The target is a helix-turn-helix transcriptional regulator from Erysipelothrix.

Target sequence: MELKPLLSVVSDYVNDEIDRNNYTQRQFAKISGISQSTLVKIVSHDEKAGINSRSIDTLLKNTNTSLTELFEKYGEYK

Starting nanobody, numbered sequentially like the target: QVQLVETGGGSVQAGDSLTLSCAASERTSRIYRVGWYRQVPGKEREPVAALYYDSGRTNYADSVEGRFTISRDNAKNTMYLRMSSLKPEDTAVYYCAALMSDPDGDIRLYWGQGTQVTVSS

In silico complex, binder last:
């Protein structure tokens, strides 16, 4: 029962949202409330990138989800 | 404008292998990720495989893990999906997609027009 790192979970979520809705990065920055530079780190699936907890909190609030929901969907290695 | 063109689709029998190709037109933009998606009529398009350019990381759908391999040839500006041990359930229209910079400095997903893969039992 191995869980993915938080940033990997967030990256899978954001990439999935972009793909399903065909968002540009600027469009998703508006929706999520996080900066374009932070989104580049997330979109690149770079698990070692430094992303602060406030950005993750803002993303979750503005996209109406929770860490619980994200880990349920994206939390296990596949 | 960037254009993605899929080739290599067709009809095969269960157990066969098939390789799809996706070629990009001329471009100088940075690519962040490439991927393959598939869609059966009446269902949502689903991800099949993704390759992240910076890290080299790959992701696969559970249904294709161990059977499909995504790869790229940077010299030819082409990516591939090698599909082995094909099953009737793999029948779908397959789309390639690339997440890359546009001329305005945004990052957006570009899609191909799709190629049909049909697997008979």

Every structure and binding outcome here is computed rather than measured.

## Candidate 1

Would you expect Y to L at binder position 52 to loosen the nanobody's hold on the target?

Result: Yes, the predicted hold is much looser. Y52, in CDR2, rests against the target's H45, and with leucine no reliable binding pose emerges. A flat aromatic ring may suit that histidine better than a branched side chain. The starting sequence remains the working design.

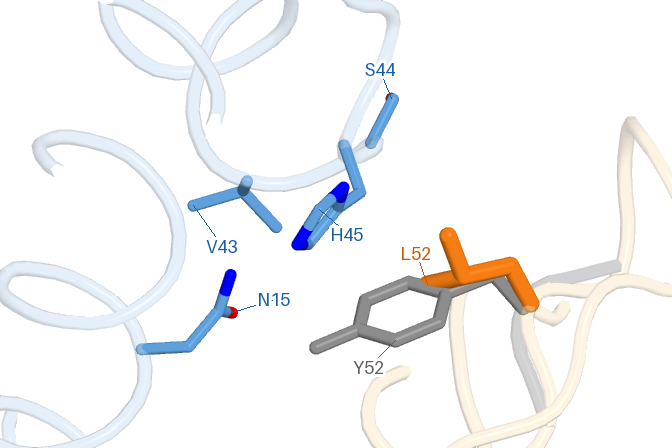
Y to L at position 52, overlaid on the earlier pose, with the old side chain gray, the new one orange and target N15, V43, S44 and H45 blue. Throughout, dashed lines are the polar contacts of just the one model drawn; the discussion ignores those that don't recur across predictions.

## Candidate 2

Is a variant with Y to L at position 32, N to E at 59 and G to R at 105 a worse binder than the working design?

Result: Yes, it is predicted to be far worse. The original residues only graze the target, yet the variant cannot be placed with confidence. Charge repulsion could contribute, since E59 would sit near target D12 and R105 near target R26, but no mutation is isolated.

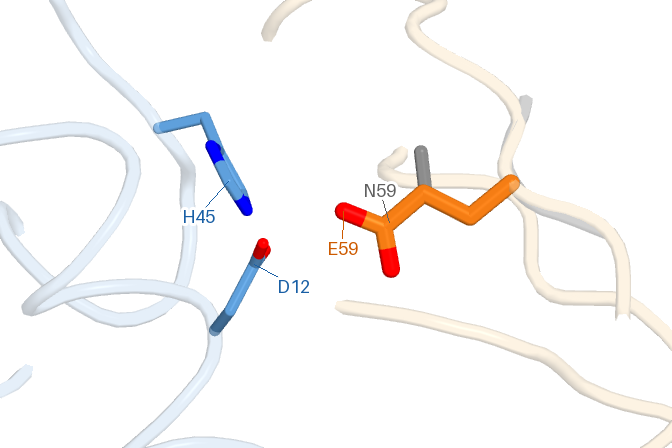
N to E at position 59, beside target D12 and H45.

## Candidate 3

With Y to F at position 32, R to S at 33 and Y to T at 52, would you call the binder stronger or weaker?

Result: Much weaker, by prediction. In CDR1, R33 hydrogen-bonds to target N15 and forms a salt bridge with target D19. Serine lacks that reach and charge, while threonine removes the ring against target H45. Either loss might explain why no convincing pose remains.

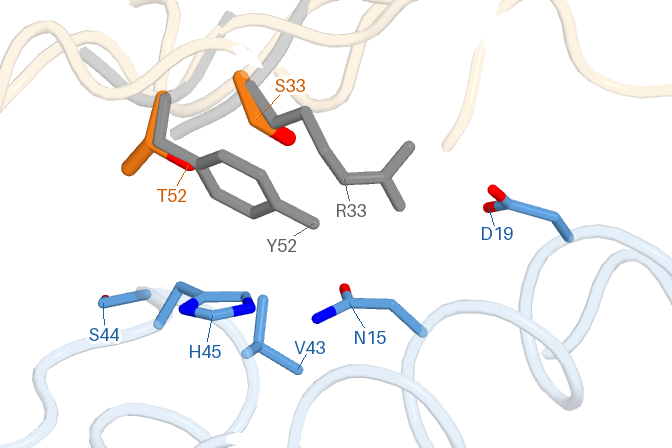
Y to T at position 52 and R to S at 33, overlaid on the earlier pose near target N15, D19 and H45.

## Candidate 4

Would you expect Y to S at position 52, R to H at 57 and R to N at 108 to loosen the binder's grip?

Result: Yes, the modelled grip loosens. In the working design, Y52 and R57 both lie against target H45, R57 also pairs with target E47, and R108 leans on target T24. All three replacements are shorter and may cover less surface, though their uncertain placement leaves the cause open.

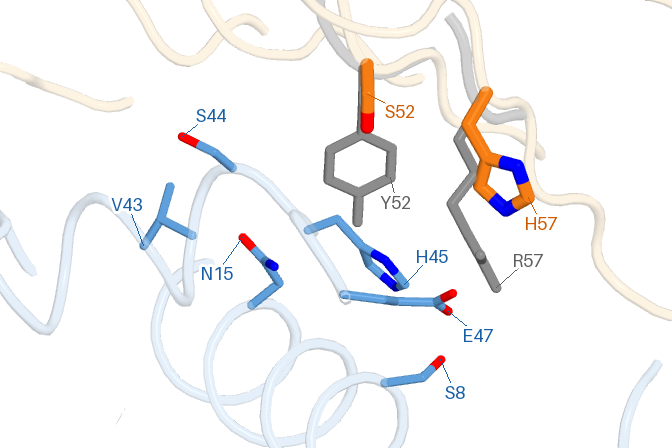
R to H at position 57 and Y to S at 52, overlaid on the earlier pose near target N15, H45 and E47.

## Candidate 5

Does L to T at position 109 make a worse binder than the working design?

Result: Yes, far worse in the prediction. L109, in CDR3, nestles against target D19, and the threonine variant has no dependable pose. The smaller residue probably fills this space poorly, even though a polar group might seem a natural neighbour for aspartate.

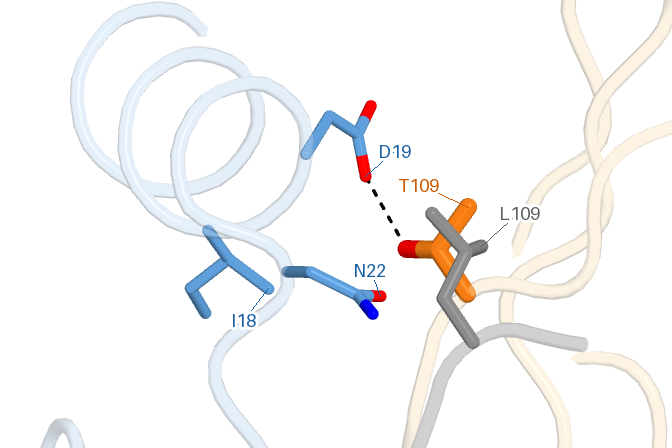
L to T at position 109, beside target I18, D19 and N22.

## Candidate 6

Would Y to Q at position 32, R to N at 33 and G to D at 105 give a stronger or weaker binder?

Result: A much weaker one, as computed. Asparagine cannot reproduce the salt bridge from binder R33 to target D19, and an acid near target R26 does not rescue the combination. Without a trustworthy pose, the damage cannot be divided among the mutations.

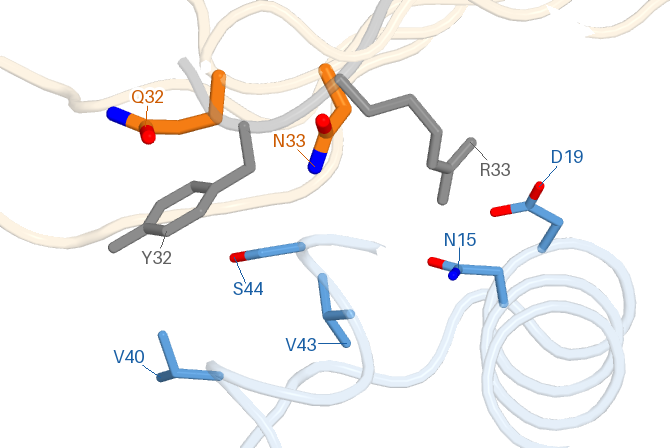
R to N at position 33 and Y to Q at 32, overlaid on the earlier pose near target N15, D19, V40 and S44.

## Candidate 7

Would you expect R to Y at position 57 to loosen the binder's hold?

Result: No, the predicted hold tightens greatly. Tyrosine keeps this CDR2 position against target H45 but gives up arginine's hydrogen bond to it and the salt bridge to target E47. Binder D62 also loses its bridge to target K78.

These losses do not explain the gain, though a rigid ring may fit beside histidine better than a flexible arginine. This becomes the working design.

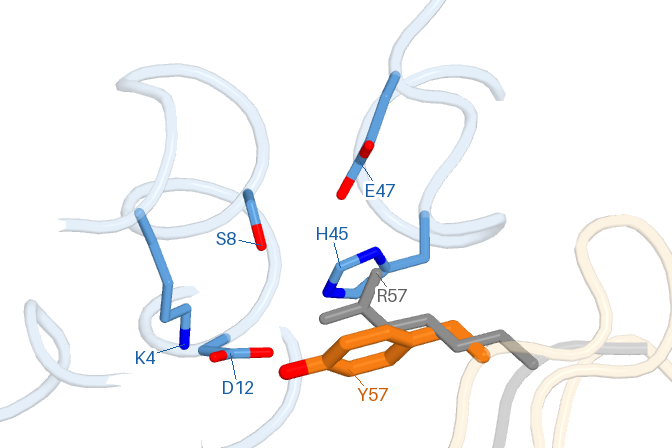
R to Y at position 57, among target K4, S8, D12, H45 and E47.

## Candidate 8

Is the variant with L to Y at position 109 worse at binding than the new working design?

Result: Yes, it is computed to be far worse. Y109 hydrogen-bonds to target N15 and lies against target I18 and D19. However, the pose shifts: binder R33 loses its hydrogen bond to N15 and its bridge to D19, and binder Y52 stops packing against N15. In this sequence, accommodating the larger ring seems to cost more than it returns.

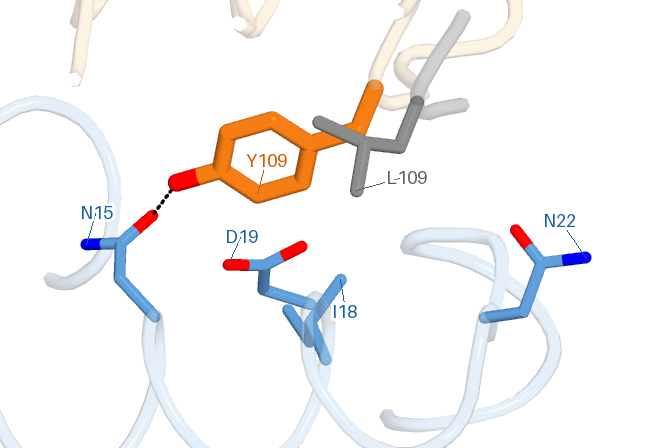
L to Y at position 109, beside target N15, I18, D19 and N22.

## Candidate 9

If D to G at position 106 were made, would the binder be stronger or weaker?

Result: Far weaker, the prediction says. D106, in CDR3, grips a target segment by hydrogen-bonding to T24 and to the backbone of Q25 and R26. Glycine removes the side chain and adds flexibility, and no settled pose is found. The aspartate probably anchors this loop.

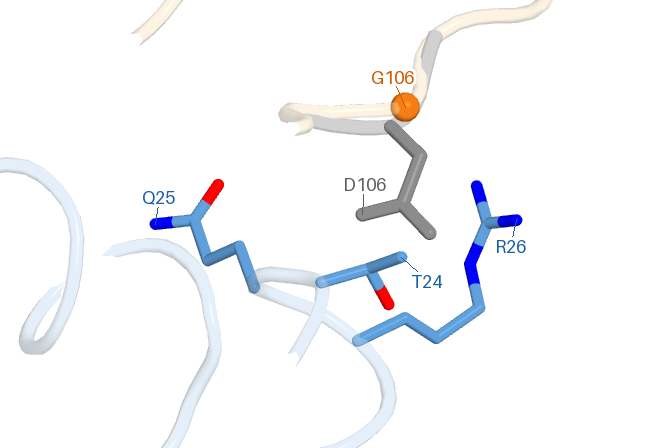
D to G at position 106, overlaid on the earlier pose near target T24, Q25 and R26.

## Candidate 10

Should Y to H at position 32 loosen the binder's hold?

Result: Yes, it loosens in the model. Y32 brushes target V40, V43 and S44, whereas histidine reaches only S44. A salt bridge appears between binder D104 and target R26 but does not compensate. Even light contact with the hydrophobic valines may be useful.

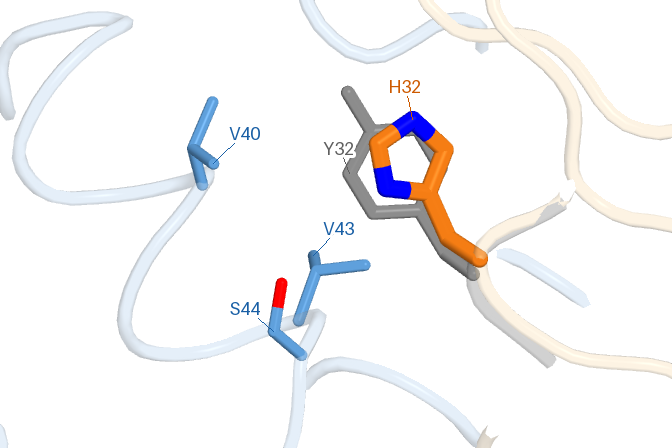
Y to H at position 32, beside target V40, V43 and S44.

## Candidate 11

Is a binder with I to L at position 107 worse than the working design?

Result: Yes, its predicted binding is worse. Both residues lie against target Q25 and share a backbone hydrogen bond with it, and the variant even adds contacts from binder N59 to target D12 and binder D62 to target K78. The contacts do not explain the decline; isoleucine's branching near the backbone may help shape CDR3.

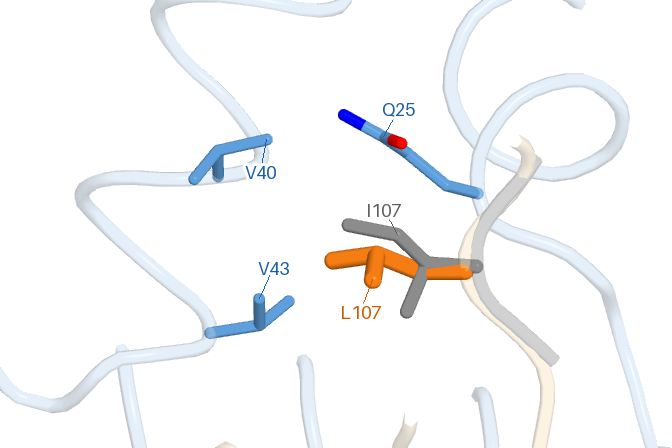
I to L at position 107, beside target Q25, V40 and V43.

## Candidate 12

Taken together, would Y to I at position 32, Y to F at 52 and L to I at 99 strengthen or weaken the binder?

Result: They weaken predicted binding sharply. In the working design, Y52 now hydrogen-bonds to target N15, which phenylalanine's side chain cannot do. The other mutations reshape the surface facing target V43. Any of these could contribute, and no reliable pose is available to distinguish them.

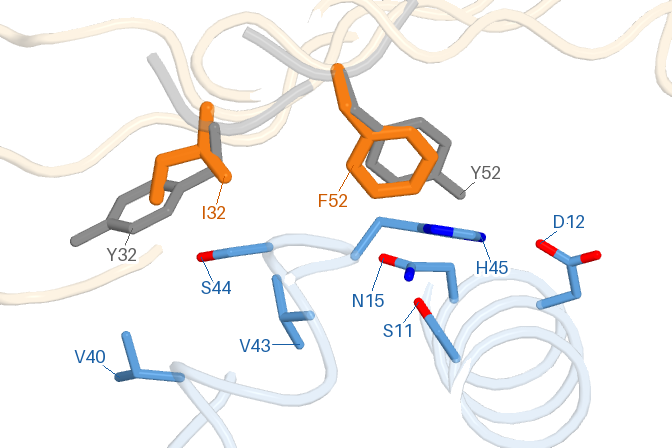
Y to F at position 52 and Y to I at 32, overlaid on the earlier pose near target N15, V40, V43 and H45.

## Candidate 13

Would you expect Y to N at position 52 to loosen the binder's grip?

Result: Yes, the computed grip is far looser. Asparagine can form hydrogen bonds, but is probably too short to span target N15 and H45 as tyrosine does, and the variant's placement is uncertain. With the leucine result, this suggests that the position needs both a ring and a polar tip.

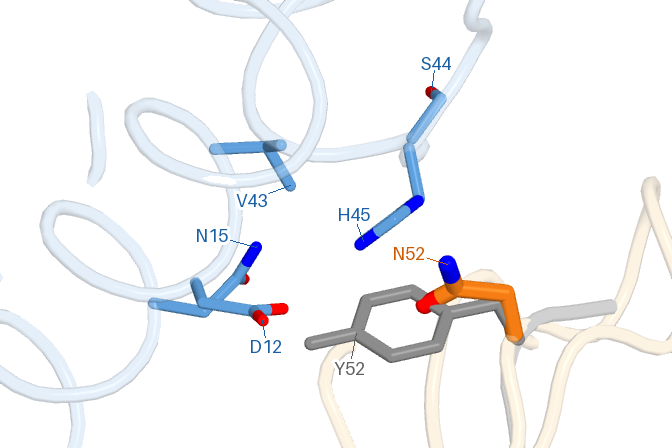
Y to N at position 52, overlaid on the earlier pose near target D12, N15 and H45.

## Candidate 14

Does a variant with R to Y at position 33, D to N at 106 and L to R at 109 bind worse than the working design?

Result: Yes, far worse as modelled. The mutations disturb both the binder's contacts with target N15 and D19 and its anchor on target T24 to R26, leaving no credible pose. Neutral asparagine may suit that anchor less well than aspartate, but its effect is not isolated.

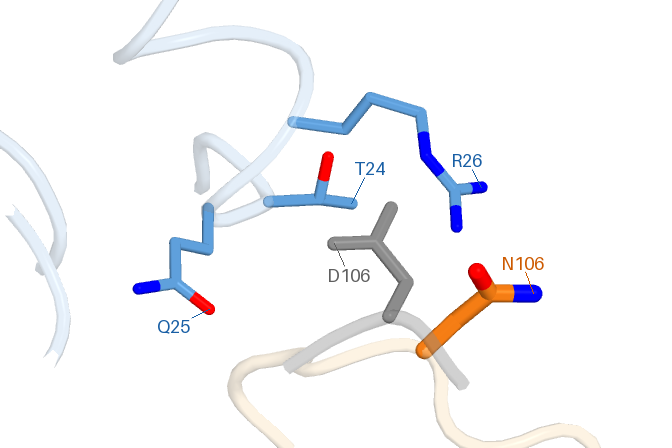
D to N at position 106, overlaid on the earlier pose near target T24, Q25 and R26.

## Candidate 15

With R to K at position 30, would you call the binder stronger or weaker?

Result: Neither; predicted binding is comparable. R30, in CDR1, only skims target S44, and lysine makes no lasting contact, so this position seems peripheral. Binder D62 regains its salt bridge with target K78 without evident benefit. The working design keeps R30.

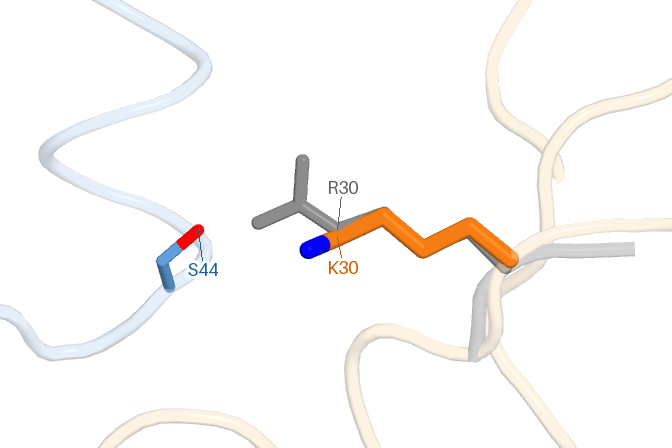
R to K at position 30, near target S44.

## Candidate 16

Would you expect D to N at position 54, M to R at 100 and L to Y at 109 to loosen the binder's hold?

Result: No, the predicted hold tightens. Y109 again hydrogen-bonds to target N15 and meets target I18 and D19, while binder R33 again loses its hydrogen bond and salt bridge. This time binder Y32 settles against target S44, and binder Y52 bonds to the backbone of target S11.

Since Y109 alone is harmful, one or both companions apparently change the balance. N54 removes a negative charge near target D46 and E47, possibly easing repulsion. R100 has no persistent target contact, so any effect is probably indirect. All three mutations enter the working design.

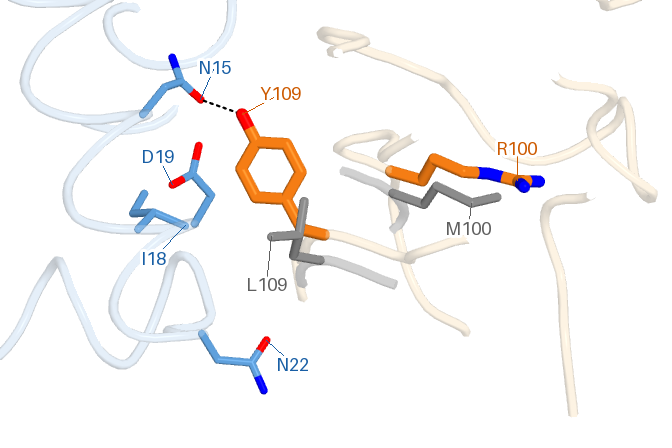
L to Y at position 109 and M to R at 100, with target N15, I18, D19 and N22.

## Candidate 17

Is a variant with Y to F at position 32, N to Q at 54 and I to A at 107 a worse binder than this working design?

Result: Yes, it is predicted to be worse. F32 still meets target S44, A107 keeps its contacts with target Q25, and Q54 gains a hydrogen bond to target D46. Further polar contacts appear elsewhere, while binder Y60 leaves target K78. The contacts give no clear explanation; losing isoleucine would fit candidate 11, but is not tested alone here.

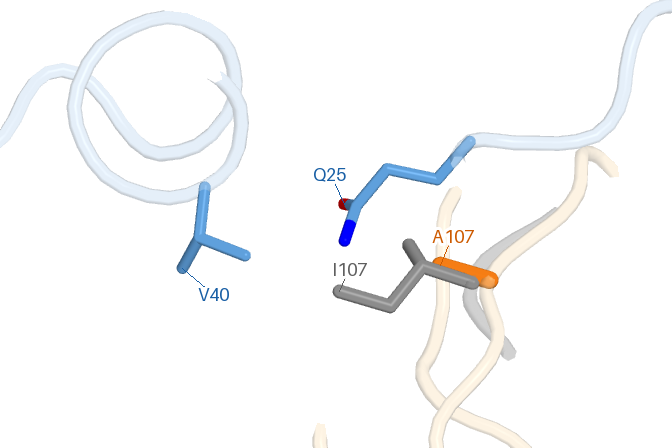
I to A at position 107, beside target Q25 and V40.

## Candidate 18

If R to Q at position 108 were made, would the binder be stronger or weaker?

Result: Much weaker, according to the prediction. R108 rests against target T24 without a salt bridge, yet glutamine leaves no well-defined pose. That modest contact hardly explains so large a loss. Arginine's length or charge may help organise CDR3.

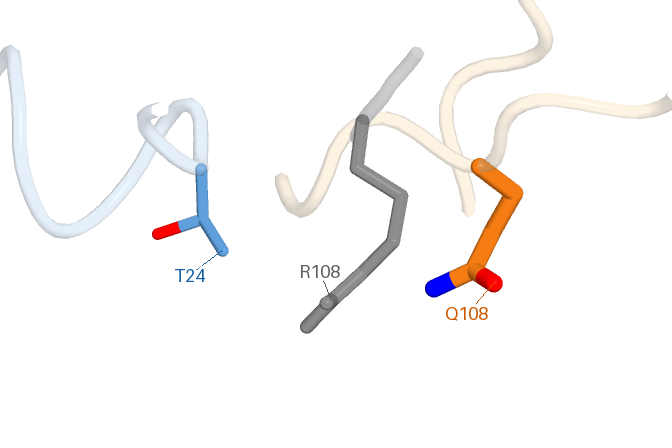
R to Q at position 108, beside target T24.

## What the predictions favor

The best design is candidate 16, predicted to bind far better than the start. It carries D to N at position 54, R to Y at 57, M to R at 100 and L to Y at 109.

Final sequence: QVQLVETGGGSVQAGDSLTLSCAASERTSRIYRVGWYRQVPGKEREPVAALYYNSGYTNYADSVEGRFTISRDNAKNTMYLRMSSLKPEDTAVYYCAALRSDPDGDIRYYWGQGTQVTVSS

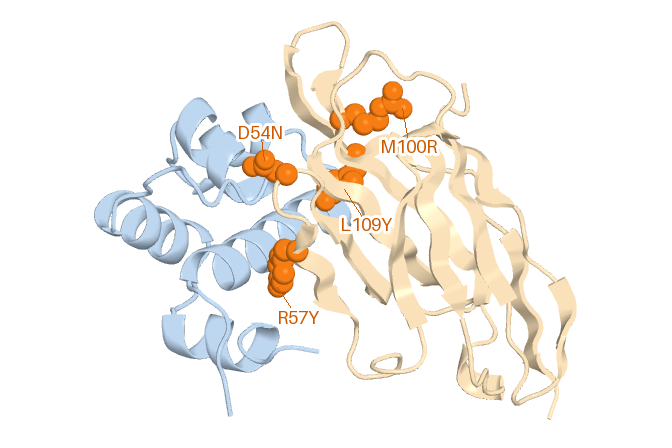
The final complex, with the target pale blue, the binder pale orange and side chains that differ from the start as orange spheres.

In CDR2, the predictions favor tyrosines at 52 and 57, combining rings against target H45 with hydrogen bonding. In the confidently modelled final complex, Y52 bonds to target S11, D12 and N15, and Y57 to target K4 and D12.

In CDR3, they favor aspartate at 106, isoleucine at 107 and arginine at 108 along target T24 to R26. Against the target helix bearing N15, I18 and D19, the binder presents R33, framework Y37 and Y109, with tyrosine preferred to leucine at 109 only in the company of N54 and R100. Binder Y32 and L99 supply aromatic and hydrophobic contact with target S44 and V43, respectively.

The predictions argue against shrinking binder positions 52, 106 or 109, and against assuming that mild substitutions at 32, 107 or 108 are safe. They also discourage judging a mutation by its new contacts alone: a candidate can gain a salt bridge and fare worse, or give one up and fare much better.